Client: At the heart of this site is a target tyrosine, with binder side chains gathered around it. The target is a KilA-N domain-containing protein from Escherichia coli: MKSLTLFNQPIRIGEDGMICLTDMWKASGKSESESPYHYLRNKQTKEFLAELEKNHESVVFTERGVHGGTYGGKVVAYDYAALFKPRVK

The starting design is a 92-residue minibinder: QESAIEVAIKIVERALEEFEAKAEEGGNGDNNEDDNLFARIIKVFVEEVVVRAEEADDGKSEREWKELQKMREPIRKIFIRVLKRRKRRKKQ

A model of the two together, with the target as the first chain:
Amino acid sequence: MKSLTLFNQPIRIGEDGMICLTDMWKASGKSESESPYHYLRNKQTKEFLAELEKNHESVVFTERGVHGGTYGGKVVAYDYAALFKPRVK
Amino acid sequence: QESAIEVAIKIVERALEEFEAKAEEGGNGDNNEDDNLFARIIKVFVEEVVVRAEEADDGKSEREWKELQKMREPIRKIFIRVLKRRKRRKKQ
């Protein structure tokens, strides 16, 4: 069974290797400032994604329905994960 | 006091090196295996930051997170540089 687990919660990985950022967000605590929506609206993020696409990397894809969510390539998932704020105890 | 920039760069570079080393040793069965290994590297990176926050001084975790945010652009440049190198080697 091949899957990503973050904070003991499963993260969907599509057939093309795209990683579900929505699941990562849910696992991180669903902070509004850390949502995929806010991440993708950031100007510096858009510039980064454009560079990735120019270099033939998969960037983002949004899917509707039961498996709905925002998916990102491996590099995008790395970059997105670095946004997460440490949990407070 | 070591900056979070140096720590994050070391973690990313080491994870990428280990990922490439394991793939080269012939443990690669298919693309799904590589994707799962890459996902494990993401897990280690993120949880390492969280574990440090939970084990150490509360103020330390917030400082490390703030330093990591300053590193987002430098790390992005590292990824682009690596991708450009792979693209050029494949083209040649």
């Amino acid at each position: 069974m091949k899957s990503l687990t973050l904070f003991n919660q499963p993260i969907r990985i599509g057939e093309d290797g795209m990683i579900c950022l929505t699941d990562m967000w849910k696992a991180s605590g669903k902070s509004e400032s850390e949502s995929p929506y806010h991440y993708l609206r950031n100007k510096q993020t858009k510039e980064f994604l454009a560079e990735l696409e120019k270099n033939h990397e998969s960037v983002v894809f949004t899917e509707r329905g039961v498996h709905g969510g925002t998916y990102g390539g491996k590099v995008v998932a790395y970059d997105y994960a670095a946004l997460f704020k440490p949990r407070v105890k | 006091q070591e900056s979070a920039i140096e720590v994050a760069i070391k973690i990313v570079e080491r994870a990428l090196e280990e990922f490439e080393a394991k793939a080269e040793e012939g443990g690669n069965g298919d693309n799904n295996e590589d994707d799962n290994l890459f996902a494990r590297i993401i897990k280690v990176f993120v949880e390492e930051v969280v574990v440090r926050a939970e084990e150490a001084d509360d103020g330390k975790s917030e400082r490390e997170w703030k330093e990591l945010q300053k590193m987002r652009e430098p790390i992005r440049k590292i990824f682009i540089r690596v991708l450009k190198r792979r693209k050029r080697r494949k083209k040649q």

Consultant: That tyrosine is Y78, met by I41 and I42 from the binder's second helix and F79 from its third. Every structure and outcome here reflects a computed view of the interface, not a laboratory measurement.

Client: Does the first trial, A39N/R76S, hurt or help binding?

Consultant: It is predicted to hurt. Binder A39 grazes target L4, while binder R76 hydrogen-bonds to target Q44 and T45, leans on F48 and forms a salt bridge with D79. The variant cannot be placed reliably. Serine probably cannot reach those partners, though either mutation could be responsible.

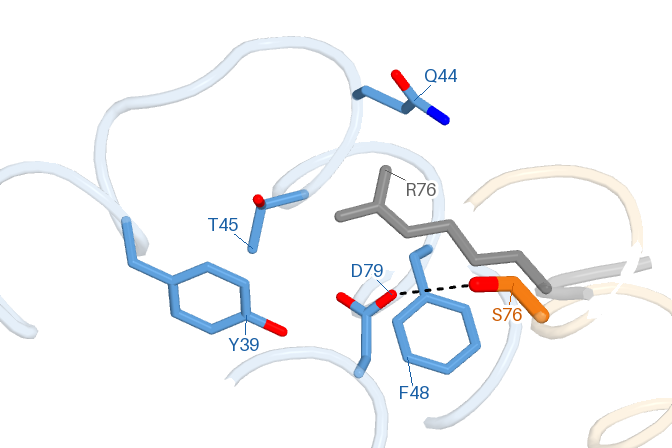
R76S near target Q44, T45, F48 and D79, with the old side chain gray, the new one orange and target residues blue. Only one of the repeated predictions is pictured each time, with dashes for its possible hydrogen bonds; a bond that most other predictions lack is treated as absent in the text.

Client: Is A39L/F45L/I75V worse at binding than the starting design?

Consultant: No, it's predicted to be better, and all three carry forward. Binder L39 reaches target L4, I13 and I19; binder L45 adds target Y78 and A81 to the A82 contact; and binder V75 newly meets target Y78. Fuller hydrophobic packing is the likely reason, but the credit is shared.

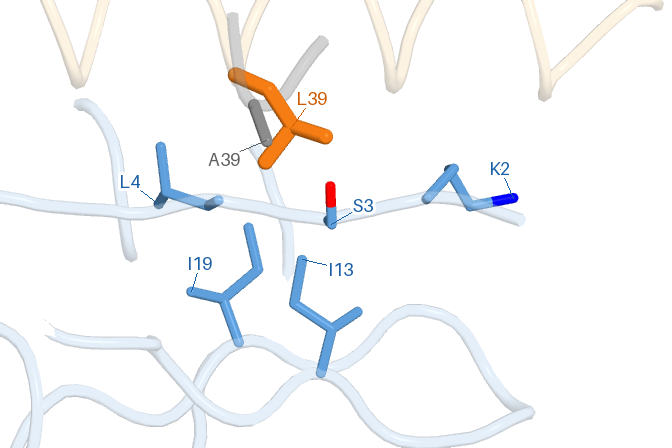
A39L beside target L4, I13 and I19.

Client: I only have budget for variants that improve binding. Does I42L qualify?

Consultant: It doesn't; predicted binding goes down. Leucine keeps target A77 and Y78 but trades A81 for M24. Isoleucine's branching may fit this spot better.

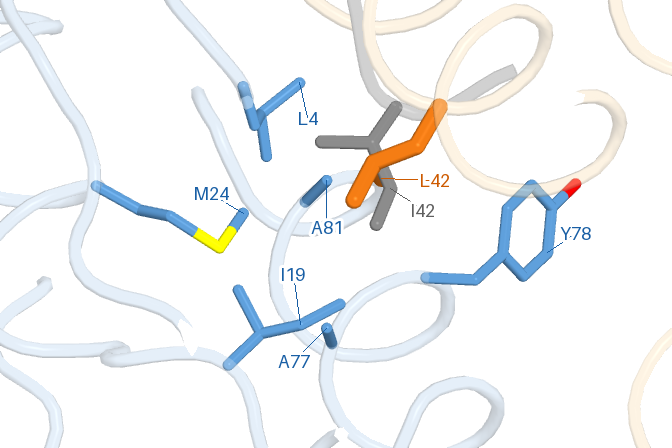
I42L among target M24, A77, Y78 and A81.

Client: Does E47N/S61R help or hurt?

Consultant: It hurts in the prediction. In helix 2, binder E47 lies against target L6 and F7 and hydrogen-bonds to F7's backbone; the shorter asparagine only brushes F7. Binder R61 gains contact with target P86 and V88, apparently without compensating.

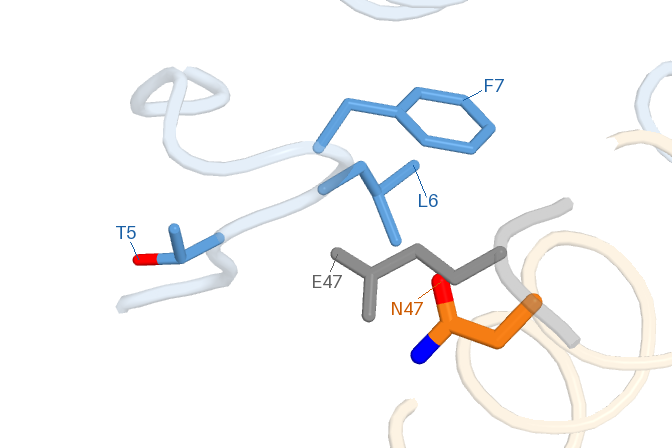
E47N beside target T5, L6 and F7.

Client: Is W65F/V82I worse than the best design so far?

Consultant: No, predicted binding is comparable, and neither mutation is kept. Phenylalanine retains tryptophan's contacts with target K85 and P86 and adds F84, so either ring seems to serve. Binder position 82 makes no lasting contact either way.

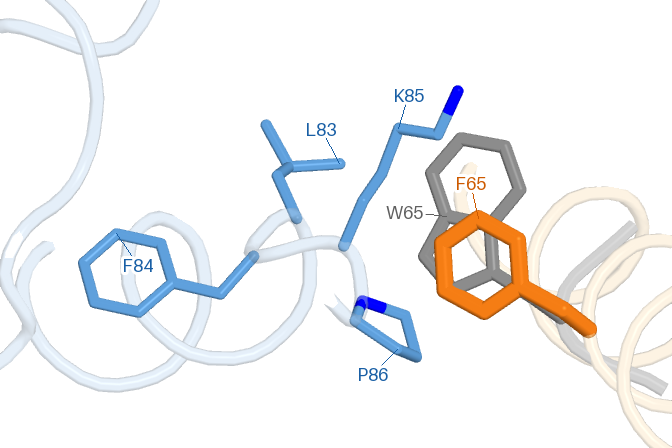
W65F against target F84, K85 and P86.

Client: Does K43R earn a place in my budget?

Consultant: It doesn't; modelled binding is flat. Arginine stays against target L6 but gives up lysine's hydrogen bonds to T5, while binder W65 gains one to target L83's backbone.

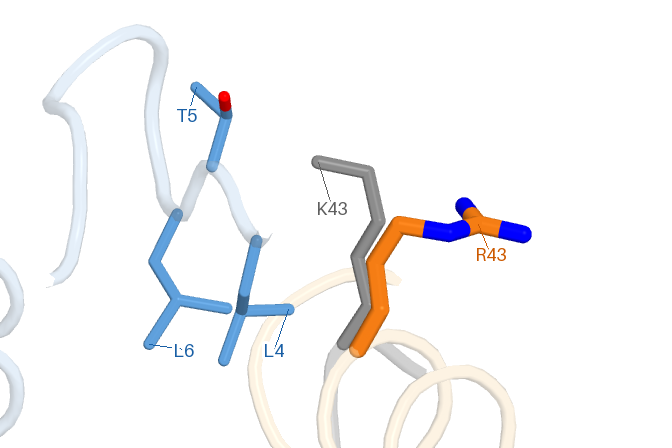
K43R beside target T5 and L6.

Client: Say whether F38I/E47N hurts or helps.

Consultant: It is expected to hurt. Binder F38 covers target K74, V75 and Y78, whereas isoleucine reaches only K74. Binder N47 lets go of target L6 and F7. Both trials containing E47N fare worse, although neither isolates it.

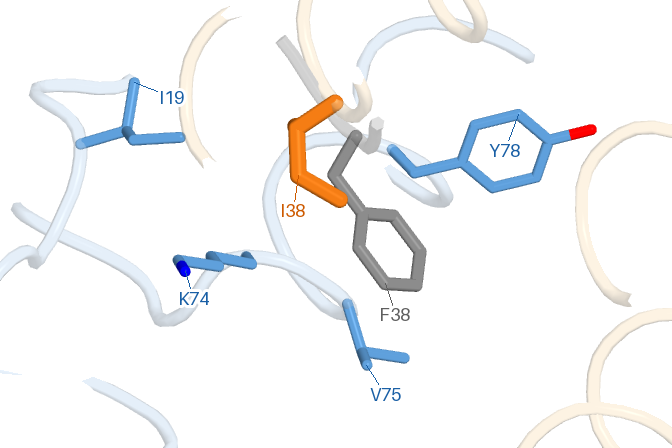
F38I near target K74, V75 and Y78.

Client: Does E13F/K84R bind worse than the best design so far?

Consultant: No, it's computed to bind better, and both carry forward. In helix 3, binder K84 only skims target E51 and N55, whereas arginine forms a salt bridge with E51. That plausibly explains the gain, but binder F13 could contribute despite position 13 making no steady contact before or after.

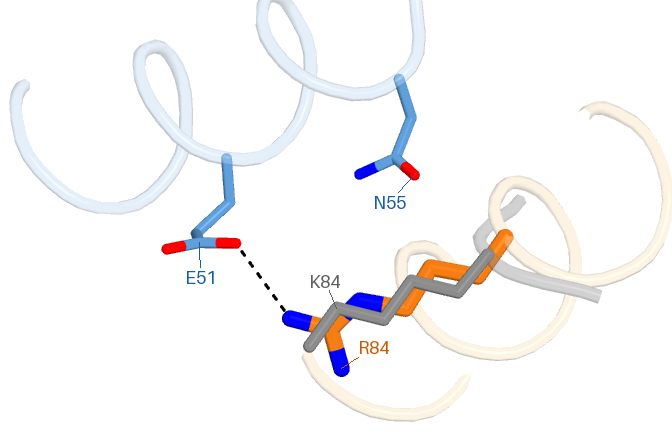
K84R near target E51 and N55.

Client: Is R72V/F79L worth funding as an improvement?

Consultant: No; predicted binding falls sharply. Binder R72 pairs with target D79 and rests on L83, and binder F79 contacts target F48, V75 and Y78. With both the charge and the ring gone, no dependable pose emerges.

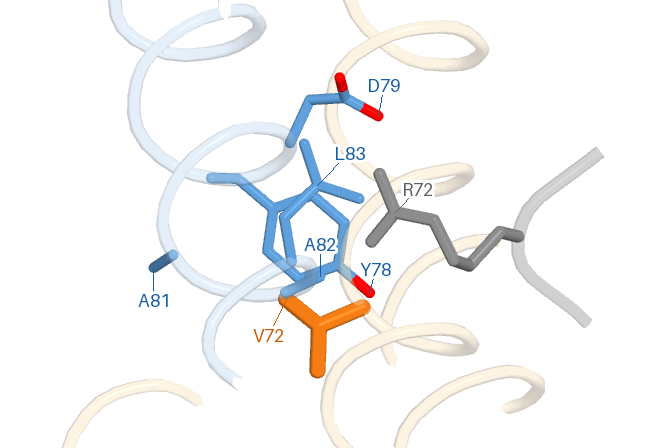
R72V laid onto the earlier design's pose, near target D79 and L83.

Client: What does E54L do to binding?

Consultant: It hurts badly in the model. Binder E54 forms a salt bridge with target R87; leucine instead nestles against F7, P86 and R87. Binder D35 also loses its bridge to target K74. Packing seems a poor substitute for charge pairing here.

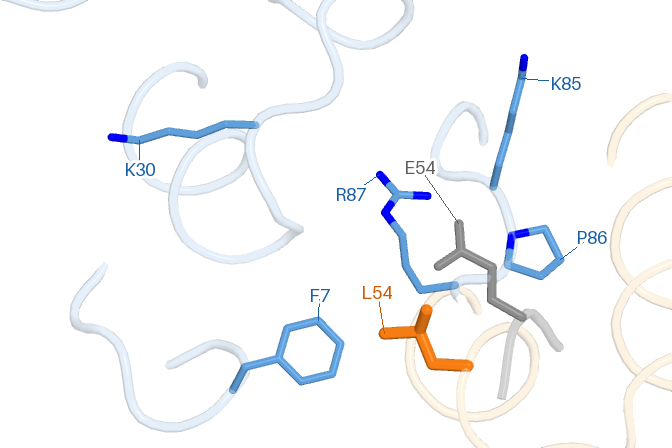
E54L near target F7, P86 and R87.

Client: Is I42K worse than the best design so far?

Consultant: Yes, predicted to be far worse. The side chain leaves target A77 and Y78 for L4, and the binder shifts. This hydrophobic spot probably cannot accommodate a buried charge.

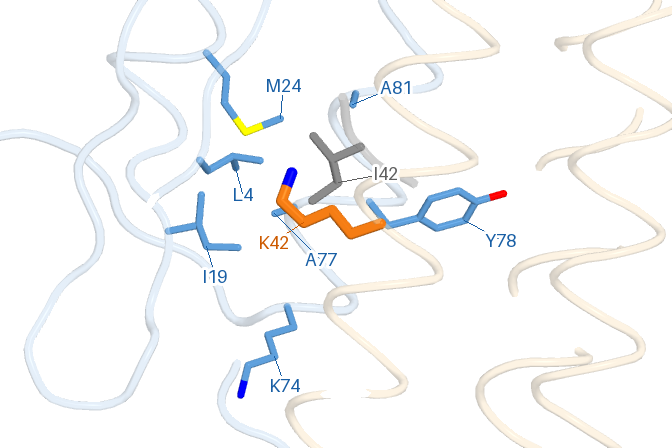
I42K with target L4, A77 and Y78.

Client: Would D35E/I42K/E54L qualify for my budget?

Consultant: It wouldn't; computed binding drops steeply. Binder position 35 loses its salt bridges to target K2 and K74. In a shifted pose, binder K42 abandons target A77 and Y78 to pair with E57, and binder position 54 moves from target R87 to L4 and L6. New contacts need not mean a better fit.

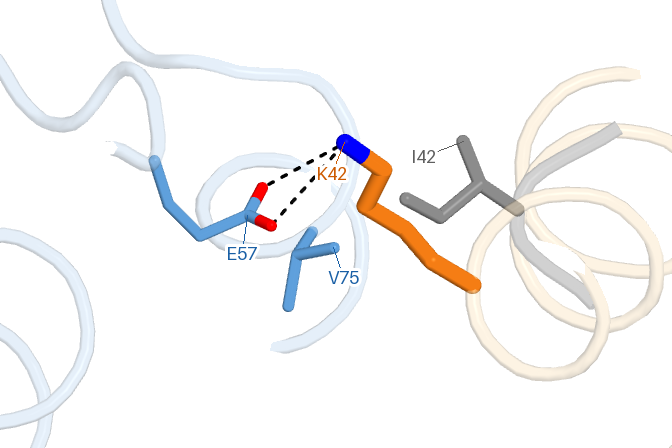
I42K near target E57 and V75, with the old binder laid onto the new pose.

Client: Does R76V hurt or help?

Consultant: It is predicted to hurt greatly. Valine touches target F48 and Y78 but loses arginine's bond to the Q44 backbone and its bridge to D79, suggesting that those polar links matter.

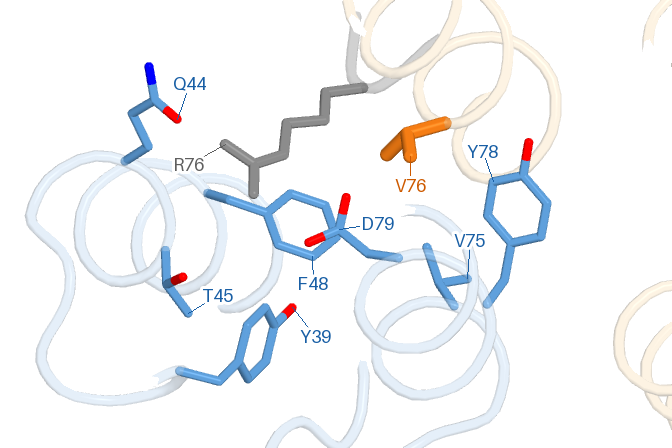
R76V among target Q44, F48, Y78 and D79.

Client: Is L16F/V46W weaker than the best design so far?

Consultant: Yes, it's modelled as weaker. Binder F16 newly reaches target Y78, and binder W46 adds target M24, S28 and A81 to valine's L6, F7 and F84. However, binder L39 loses target L4, and binder K43 loses its bonds to target T5. The extra bulk may displace its neighbours.

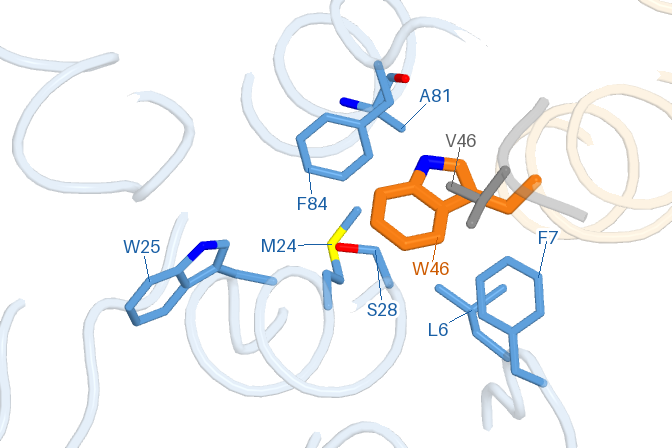
V46W among target L6, F7, M24, S28, A81 and F84.

Client: Does V12I improve binding enough to pay for?

Consultant: No; expected binding is about level. Either side chain reaches target Y78 from helix 1, and the added carbon finds no new partner.

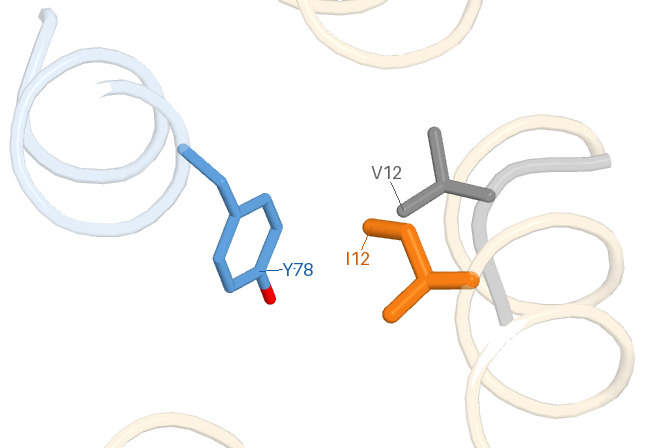
V12I beside target Y78.

Client: Is I42L/R76M/I80E a help or a hindrance?

Consultant: A severe hindrance to predicted binding, with no reliable placement. I42L is already unfavorable alone, methionine cannot pair with target D79, and glutamate puts a negative charge where binder I80 meets target F48, L52 and the acidic E51. All three could contribute.

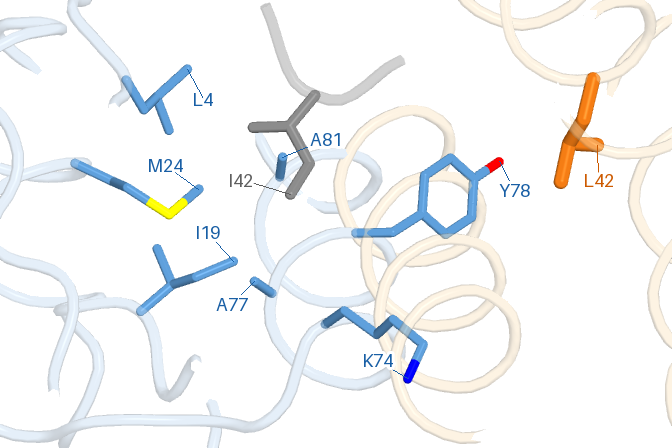
I42L laid onto the earlier design's pose, near target A77 and Y78.

Client: Is R76P worse than the best design so far?

Consultant: Yes, much worse in the prediction, which settles on no convincing pose. Proline cannot supply arginine's links to target Q44 and D79, and may also kink helix 3.

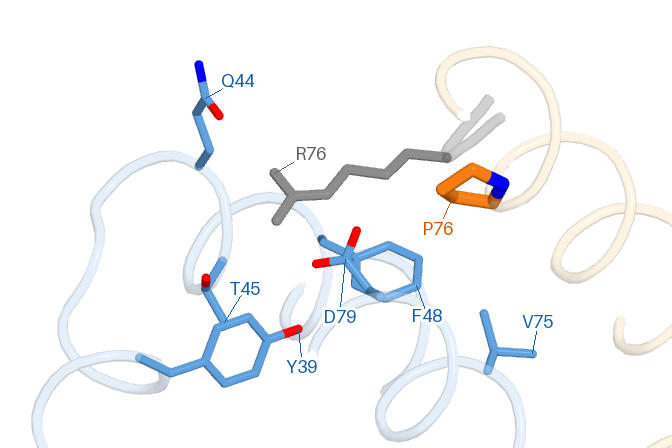
R76P near target Q44, F48 and D79.

Client: Does R72Y make the cut for my budget?

Consultant: It doesn't; predicted binding plunges, and the pose is uncertain. Tyrosine offers bulk but no positive charge, so losing the salt bridge to target D79 is a likely cause, as with valine here.

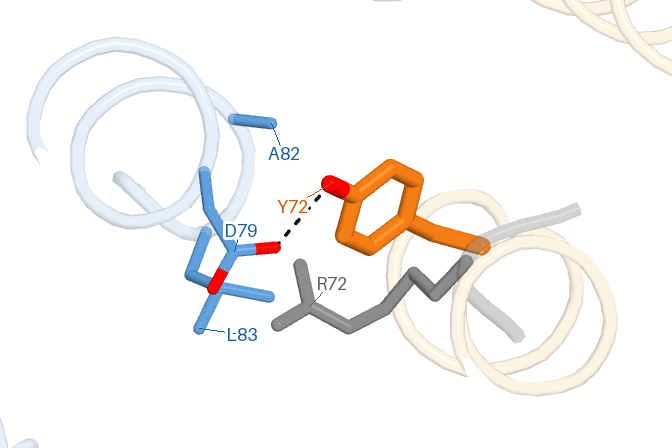
R72Y near target D79, A82 and L83.

Client: Does L83A hurt or help?

Consultant: It is predicted to help greatly, and is kept. Binder L83 presses on target N55 and E57, whereas alanine only grazes them and L52. Binder R76 gains a hydrogen bond to target T45, while binder I80 loses target L52. Trimming a greasy side chain beside polar residues may let helix 3 settle, though the contacts hardly explain so large a gain.

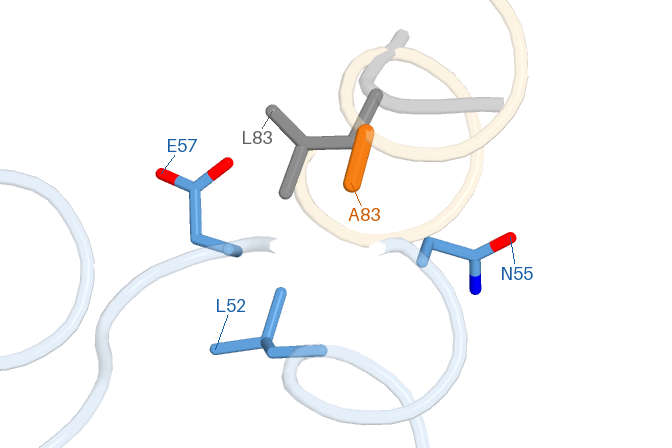
L83A near target L52, N55 and E57.

Client: Which design is best overall?

Consultant: The one carrying E13F/A39L/F45L/I75V/L83A/K84R, predicted to bind far better than the start, with a confidently modelled interface: QESAIEVAIKIVFRALEEFEAKAEEGGNGDNNEDDNLFLRIIKVLVEEVVVRAEEADDGKSEREWKELQKMREPVRKIFIRVARRRKRRKKQ

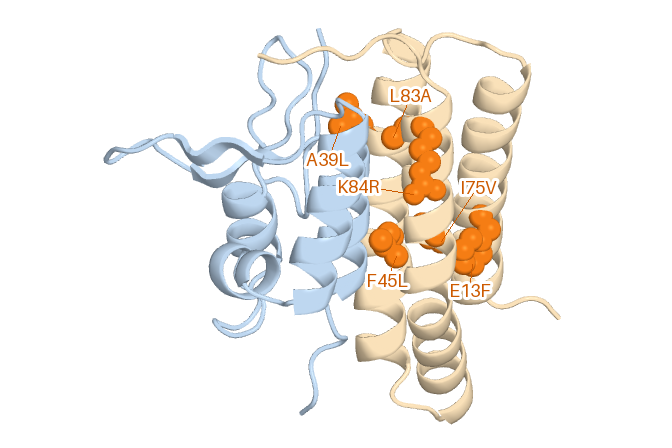
The final complex, with the target pale blue, the binder pale orange and side chains that differ from the start as orange spheres.

Client: So what does this target want from a binder?

Consultant: The predictions favor a closely fitted hydrophobic centre: binder F38, I42, L45, V75 and F79 around target Y78, binder L39 against target L4, I13 and I19, and binder V46 against target L6 and F7.

They also favor well-placed charges: binder R72 and R76 at target D79, binder E54 near target R87, and, on less direct evidence, binder D35, E47 and R84. On the binder, small alanine suits position 83, and either tryptophan or phenylalanine seems to suit 65.

They argue against charge or altered branching at binder position 42, against replacing the charges at 54, 72 or 76 with uncharged side chains, and possibly against extra bulk at 46.